Biochemist: A tryptophan flanked by two tyrosines stands out in a loop at this site on our target, an NAD(P)H oxidoreductase from Staphylococcus.

The target sequence is: MKPLIIITHPDINTSTVNQYWRDKLNQHTDQLDIHELYTTYPDANIDIDYEQKLLMEHDHIIFQFPFYWYSYPPLLKQYFDQVFTYGWAYGSEGNALKGKTFAAAVSVGAQAAQYAEDGPLGYTFETLISPFISTARFVGAQFGGYHTLYGALNPSQETLEENAQQYLQFIESLK

The starting design, a 64-residue minibinder, is: MTRAERRRQLWAQAQEELEKVLAASGDLTRRITKEEGLAIVDKVASDPEDADDVTLFLSPFTNI

In silico complex, binder last:
Amino acid sequence: MKPLIIITHPDINTSTVNQYWRDKLNQHTDQLDIHELYTTYPDANIDIDYEQKLLMEHDHIIFQFPFYWYSYPPLLKQYFDQVFTYGWAYGSEGNALKGKTFAAAVSVGAQAAQYAEDGPLGYTFETLISPFISTARFVGAQFGGYHTLYGALNPSQETLEENAQQYLQFIESLK
Amino acid sequence: MTRAERRRQLWAQAQEELEKVLAASGDLTRRITKEEGLAIVDKVASDPEDADDVTLFLSPFTNI
């Protein structure tokens, strides 16, 4: 099965990093599927049955988002809250996501060095995304790791291109 | 002055500049552009360490 990339960005067409990643991924749609939540649901009315069916068709799900307020944009939280239903995602008969791989691709404004335990926020980046990791594990999925671009305010074109190639390699490594 | 005290000063200055940028656009809830963010960094930061601290403040407000 192809990997599924679920992109959650509220204004991707003016994004420094998420647009670049999305455009790179669009060159590889013979090898992966792309699903943009804000584009699909501009009114935030998620079609739960459609989303559940889509998730069932893929073994590897990469959630791509900007790191806003040390989390993901609110539509992705709503996606988890509404799509991961009792008796489907969890509960005694809720096995739909068991054995799948969830991974994250996260654009991060600050520099990597600032996400240290002795840094200004007091936590590593991995600690700050642990709610995503716990979400994956609770529904019986595996956490496949994450891809990042730190310093996302002003990456050079060379950094963007090198990082986008690493993102494709990361997606391939999950298989 | 400690690094933490310096960071708080930088964040206060960056917040003032951010408010000016947002007020000029008439939309206080929008994220700022790369160019707007770099202009704030250039105005507020005195050195690369300051620039990193200002960028940390701006991260939630920048369209990345």

How do they meet?

Structural biologist: Mostly through the binder's third helix and the C-terminal tail that follows it. All the structures and binding effects we discuss are predicted by computation, and none is measured at the bench.

Biochemist: The first step is T to M at position 55, in helix 3, where the threonine rests against the target's L153. What is your verdict for binding: a help, a hindrance, or neither?

Structural biologist: Neither, really, in the prediction. Methionine meets the same L153, so its extra length seems to add little. T55 stays.

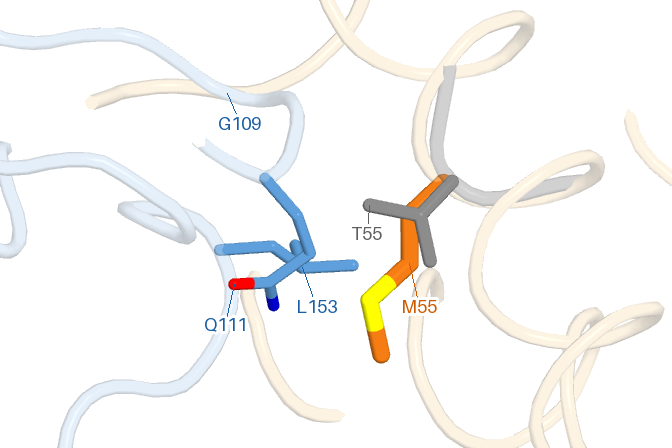
T to M at binder position 55, with the old side chain gray, the new one orange, and target residues G109, Q111 and L153 blue. Each close-up shows one of several predicted models, with close polar atoms joined by dashes; the text counts only contacts that most of the models share.

Biochemist: In helix 1, the binder's R7 leans on the target's P120. Is R to Q at position 7 likely to strengthen binding?

Structural biologist: No, it is predicted to weaken it. The variant cannot be placed reliably, so I can only suggest that the shorter glutamine fails to reach the proline ring.

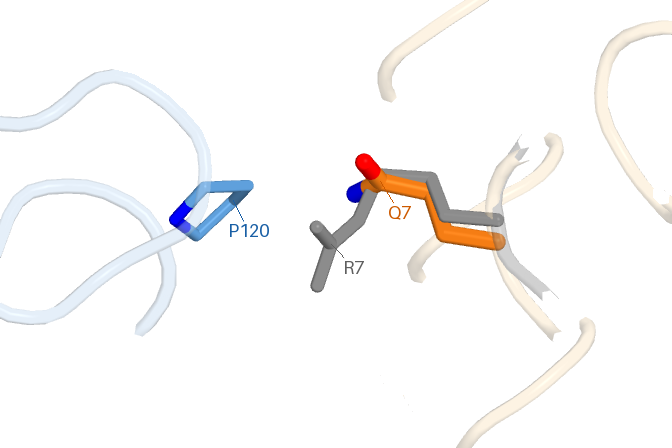
R to Q at binder position 7, with the target's P120.

Biochemist: P60, in the binder's third helix, touches that target tryptophan, W69. Is binding lower or higher after P to Y at position 60?

Structural biologist: Neither; computed binding is essentially the same. Tyrosine lies against the target's W69 and Y70 and hydrogen-bonds to Y70, so added contacts need not bring a gain. The mutation is not kept.

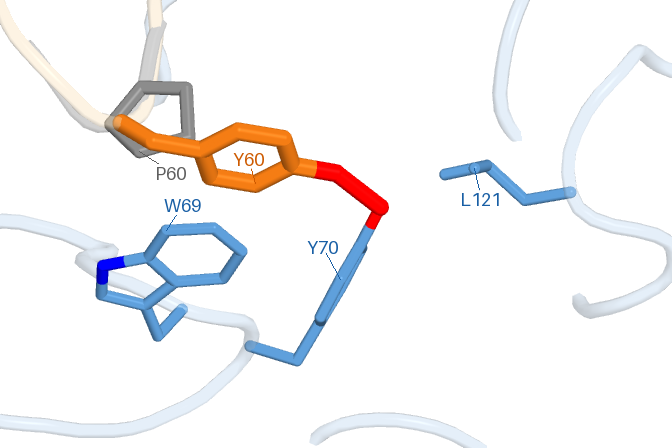
P to Y at binder position 60, with the target's W69, Y70 and L121.

Biochemist: On the same helix, L56 nestles among the target's A110, Q114, P120 and L121. Could L to R at position 56 give a tighter hold?

Structural biologist: No, the predicted hold is far looser. There is no trustworthy structure to inspect, but this patch is largely nonpolar, and burying a charge there is probably costly.

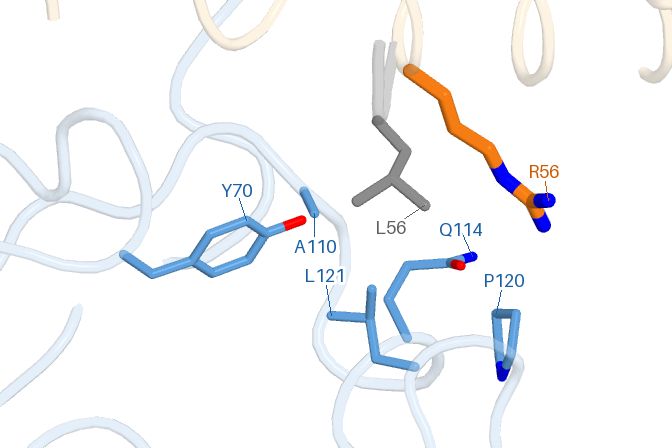
L to R at binder position 56, with the target's A110, Q114, P120 and L121.

Biochemist: Is L to Y at position 56, in that same patch, predicted to strengthen or weaken binding?

Structural biologist: To weaken it, though less than arginine does. Its placement is also uncertain. The bulky ring may fit poorly, and both results suggest a preference for a moderately sized, nonpolar side chain. L56 stays.

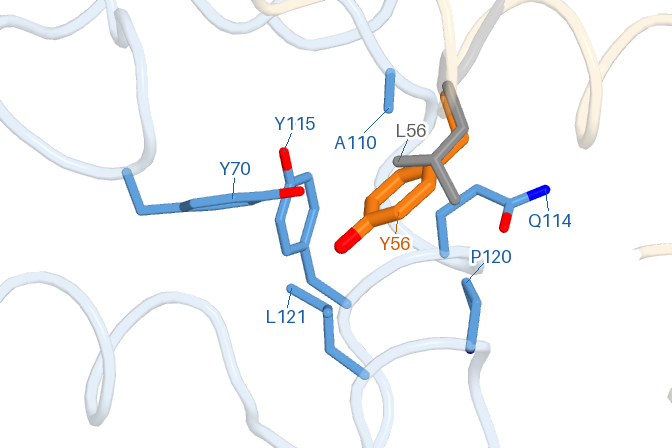
L to Y at binder position 56, with the target's A110, Q114, P120 and L121.

Biochemist: D42, in the binder's second helix, has no lasting contact with the target. Is D to E at position 42 a help, a hindrance, or neither?

Structural biologist: A large predicted help, making this the best design so far. Glutamate has no lasting contact either. Elsewhere, binder S59 now packs against target A110, binder P60 forms a backbone hydrogen bond with target W69, and binder N63 gains a hydrogen bond to target Y68 while losing one to D11. The effect may be indirect; the contacts don't explain its size.

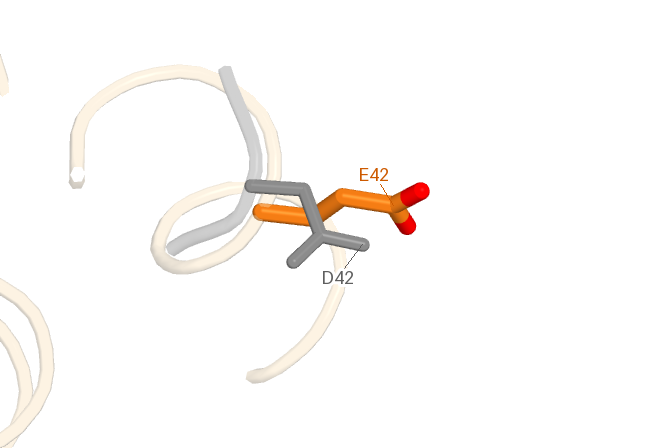
D to E at binder position 42, with no target residue near enough to draw.

Biochemist: With E42 carried forward, the binder's P60 has that backbone bond and touches the target's W69 and Y70. Is P to N at position 60 likely to strengthen binding?

Structural biologist: Yes, that is the prediction, and it becomes the best design so far. Asparagine stays against W69 and hydrogen-bonds to its backbone through the side chain, so a small amide may suit this loop. Binder K34 also engages target N154, and binder L58 meets target L153, although some contacts go, including binder D52 against target Q111.

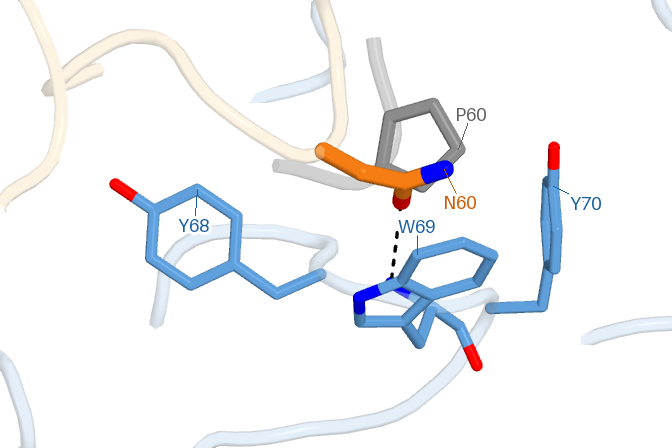
P to N at binder position 60, with the target's Y68, W69 and Y70.

Biochemist: Next door, the binder's F61 also lies against the target's W69. Is binding lower or higher after F to N at position 61?

Structural biologist: Lower, as modelled. Asparagine makes no persistent contact, and the backbone of binder I64 loses its hydrogen bond to target S107. The broad phenyl ring probably covers the tryptophan as a small polar group cannot. F61 stays.

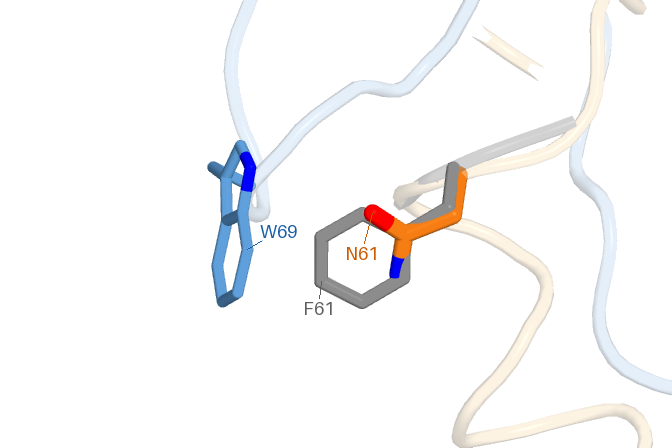
F to N at binder position 61, with the target's W69.

Biochemist: In helix 3, the backbone of the binder's D52 hydrogen-bonds to the target's Q114. Could D to N at position 52 tighten the hold?

Structural biologist: No, the expected hold stays similar. The bond survives, presumably because it doesn't depend on the side chain's charge. D52 remains.

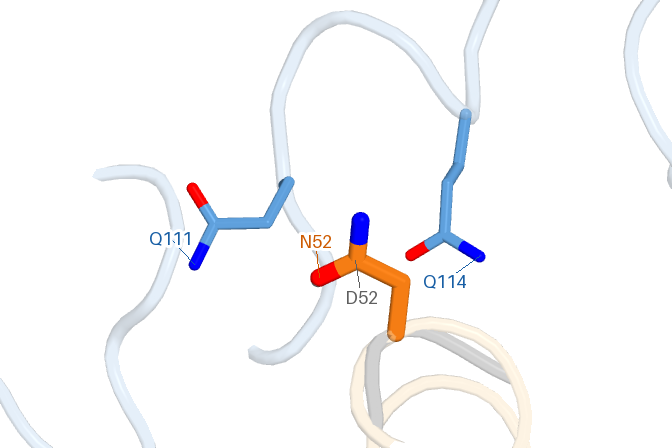
D to N at binder position 52, with the target's Q111 and Q114.

Biochemist: This step pairs R to Q at position 8 with N to P at position 60. The binder's R8, in helix 1, has no stable target partner, while N60 bonds to the backbone of target W69. Is the pair predicted to strengthen or weaken binding?

Structural biologist: To weaken it. Q8 finds no partner either. Proline regains its earlier contacts, while binder K34 lets go of target N154 and binder L58 of target L153. Undoing the favorable asparagine is a plausible cause, but the effect of Q8 is not separated out.

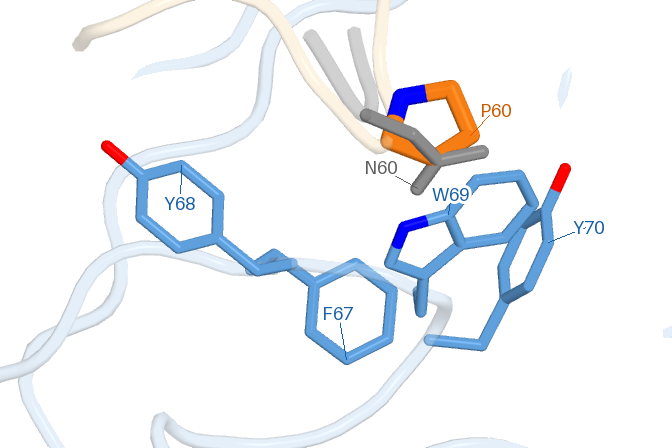
N to P at binder position 60, with the target's F67, Y68, W69 and Y70.

Biochemist: Back to the binder's R7, against the target's P120. What is your verdict on R to P at position 7?

Structural biologist: A predicted hindrance. The P120 contact disappears, and proline may also disturb helix 1. Since glutamine fares poorly too, arginine's reach probably matters.

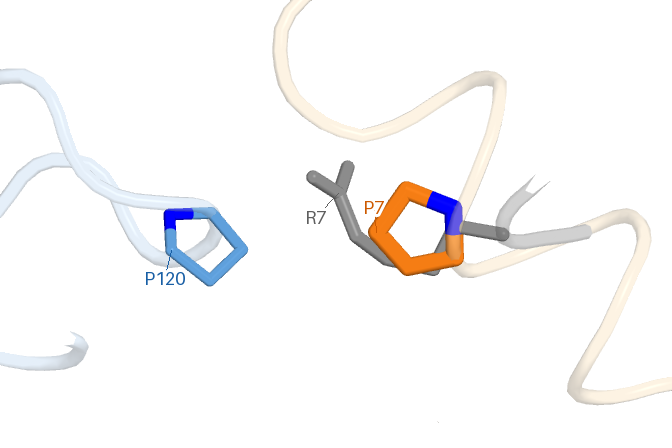
R to P at binder position 7, with the target's P120.

Biochemist: Now take K to Y at position 34 with I to V at position 64. The binder's K34, in helix 2, touches and hydrogen-bonds to target N154. Its terminal I64 sits among target P66, Y68, S107, V108 and A152, secured by backbone hydrogen bonds. Is this likely to strengthen binding?

Structural biologist: No, the prediction is weaker binding, so neither is kept. Y34 hydrogen-bonds to the target backbone at T16 and V17 and touches T16, L153 and P155. V64 still packs against target Y68 and A152 but leaves P66, S107 and V108, and binder T62 and N63 lose backbone bonds. The tail may be less well seated, though this step cannot assign blame to either mutation.

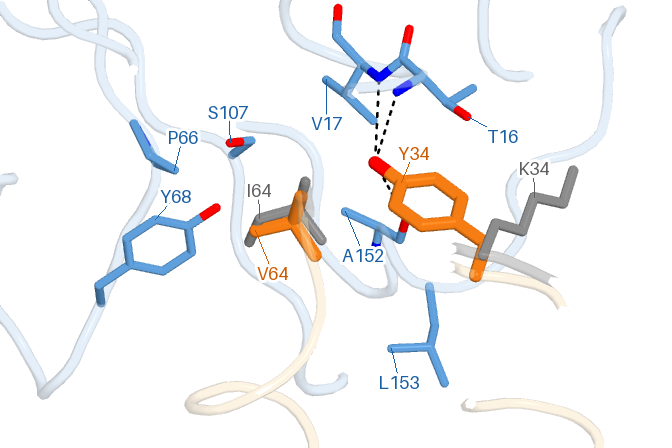
K to Y at binder position 34 and I to V at position 64, with the target's T16, V17, P66, Y68, S107, A152 and L153.

Biochemist: The tail's N63 hydrogen-bonds to the target's H9, D11 and T14, and through its backbone to T16. Is binding lower or higher after N to H at position 63?

Structural biologist: Neither; it is computed to be about the same. Histidine keeps a bond to T14 and packs against D11 and T14. That packing and changes elsewhere, such as a bond from binder N60 to target Y70, may offset the lost bonds. N63 stays.

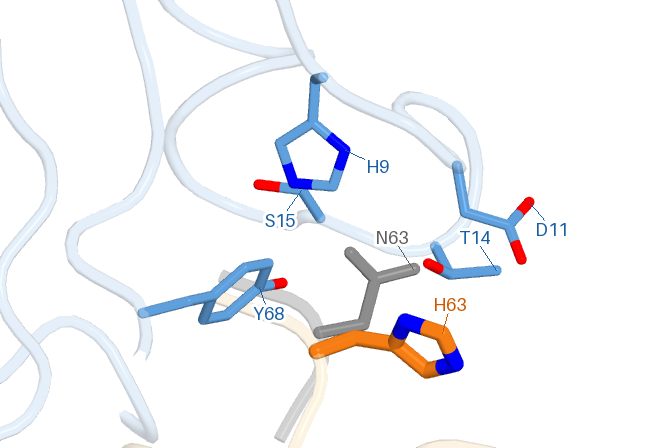
N to H at binder position 63, with the target's H9, D11, T14 and S15.

Biochemist: In the binder's second helix, K34 bonds to target N154, and G37 has no regular contact. Could K to A at position 34, together with G to A at position 37, give a tighter hold?

Structural biologist: Yes, a tighter predicted hold, and both join E42 and N60 in the best design so far. A34 still touches N154, without the hydrogen bond, and A37 reaches target L153. Alanine favors helices, especially compared with glycine, and its methyl group suits a leucine neighbor. Either effect could contribute, and the credit belongs to the pair.

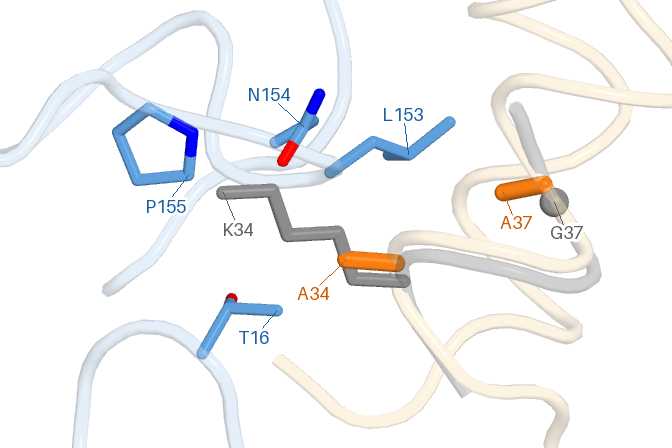
K to A at binder position 34 and G to A at position 37, with the target's T16, L153, N154 and P155.

Biochemist: Along that helix, L38 now only grazes the target's N154. Is L to F at position 38 predicted to strengthen or weaken binding?

Structural biologist: To weaken it. Phenylalanine also just brushes N154, and binder A34 loses its contact there. The larger ring may disturb how the helix sits. L38 stays.

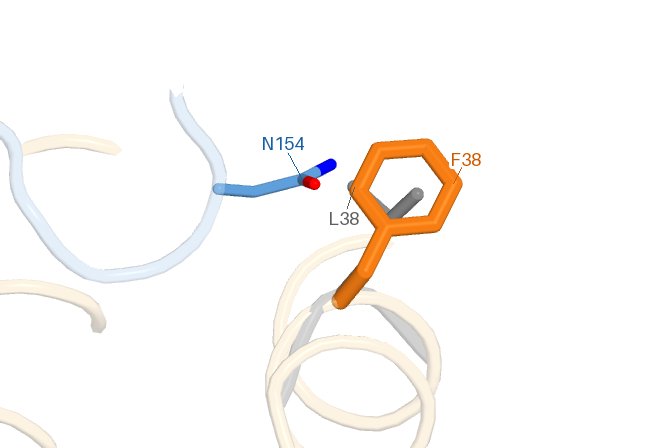
L to F at binder position 38, with the target's N154.

Biochemist: The binder's I64 now touches the target's L153 as well as P66, Y68, S107, V108 and A152. Is I to V at position 64, on its own, a help, a hindrance, or neither?

Structural biologist: A hindrance, by the prediction. Valine still makes backbone hydrogen bonds, but its packing shrinks to Y68 and A152. Isoleucine's extra carbon probably helps fill the pocket, which could also account for part of the earlier loss alongside Y34.

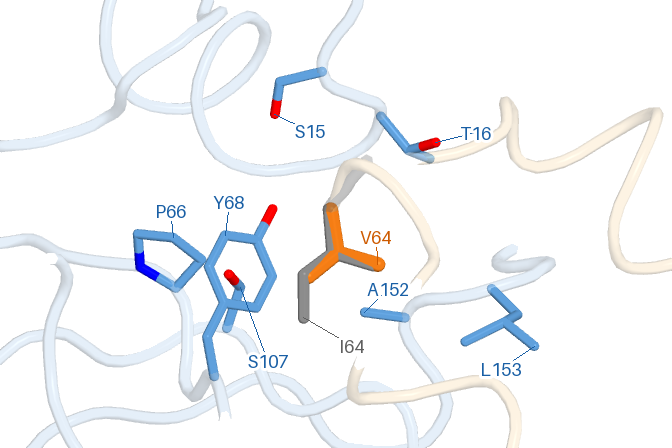
I to V at binder position 64, with the target's P66, Y68, S107, A152 and L153.

Biochemist: With both alanines in place, binder R8 still lacks a target partner and N60 still bonds to the backbone of target W69. Is R to Q at position 8, with N to P at position 60, likely to strengthen binding here?

Structural biologist: No, predicted binding is far weaker. Q8 remains unengaged, and proline touches W69 with no hydrogen bond. Among other shifts, binder T62 loses its backbone bond to target Y68. A poorer grip on that loop may be responsible, though Q8 could contribute.

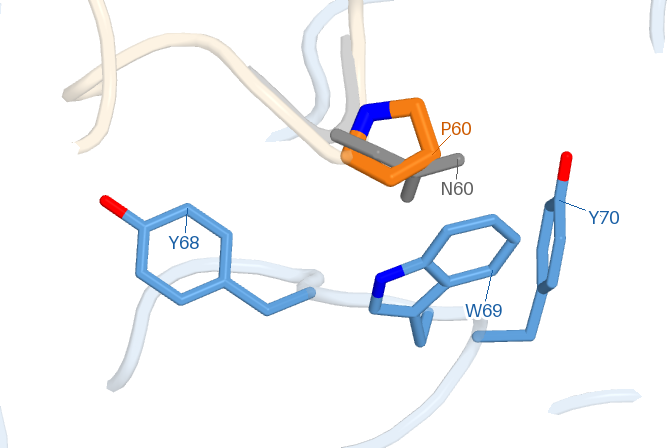
N to P at binder position 60, with the target's Y68, W69 and Y70.

Biochemist: Which design comes out best overall?

Structural biologist: The one with K to A at position 34, G to A at position 37, D to E at position 42 and P to N at position 60. It is predicted to bind far better than the start, and its interface is modelled with confidence.

Its sequence is: MTRAERRRQLWAQAQEELEKVLAASGDLTRRITAEEALAIVEKVASDPEDADDVTLFLSNFTNI

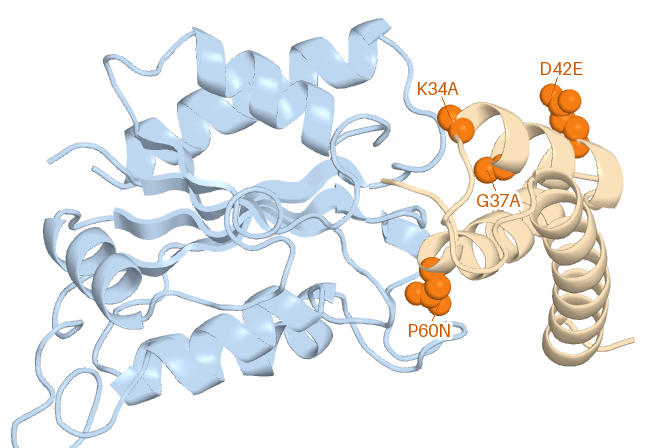
The whole final complex, with the target pale blue, the binder pale orange, and side chains that differ from the start as orange spheres.

Biochemist: So what does this target want from a binder?

Structural biologist: The predictions favor well-fitted nonpolar side chains: binder I64 in the pocket around target P66, Y68 and V108, binder L56 against target A110, P120 and L121, and binder F61 on target W69. They also favor asparagine at binder position 60, bonding to that tryptophan's backbone, and a long arginine at position 7, reaching target P120. The tail adds a network of hydrogen bonds, many through its backbone.

In helix 2, they prefer the small alanines at 34 and 37, as a pair, beside target L153 and N154, and glutamate at binder position 42 for reasons that remain unclear. Binder positions 52, 55 and 63 tolerate the mutations tried, without gain.

They argue against arginine or tyrosine at 56, a bulkier ring at 38, shorter side chains at 7, 61 or 64, and a return to proline at 60. Extra hydrogen bonds alone are no assurance of better predicted binding.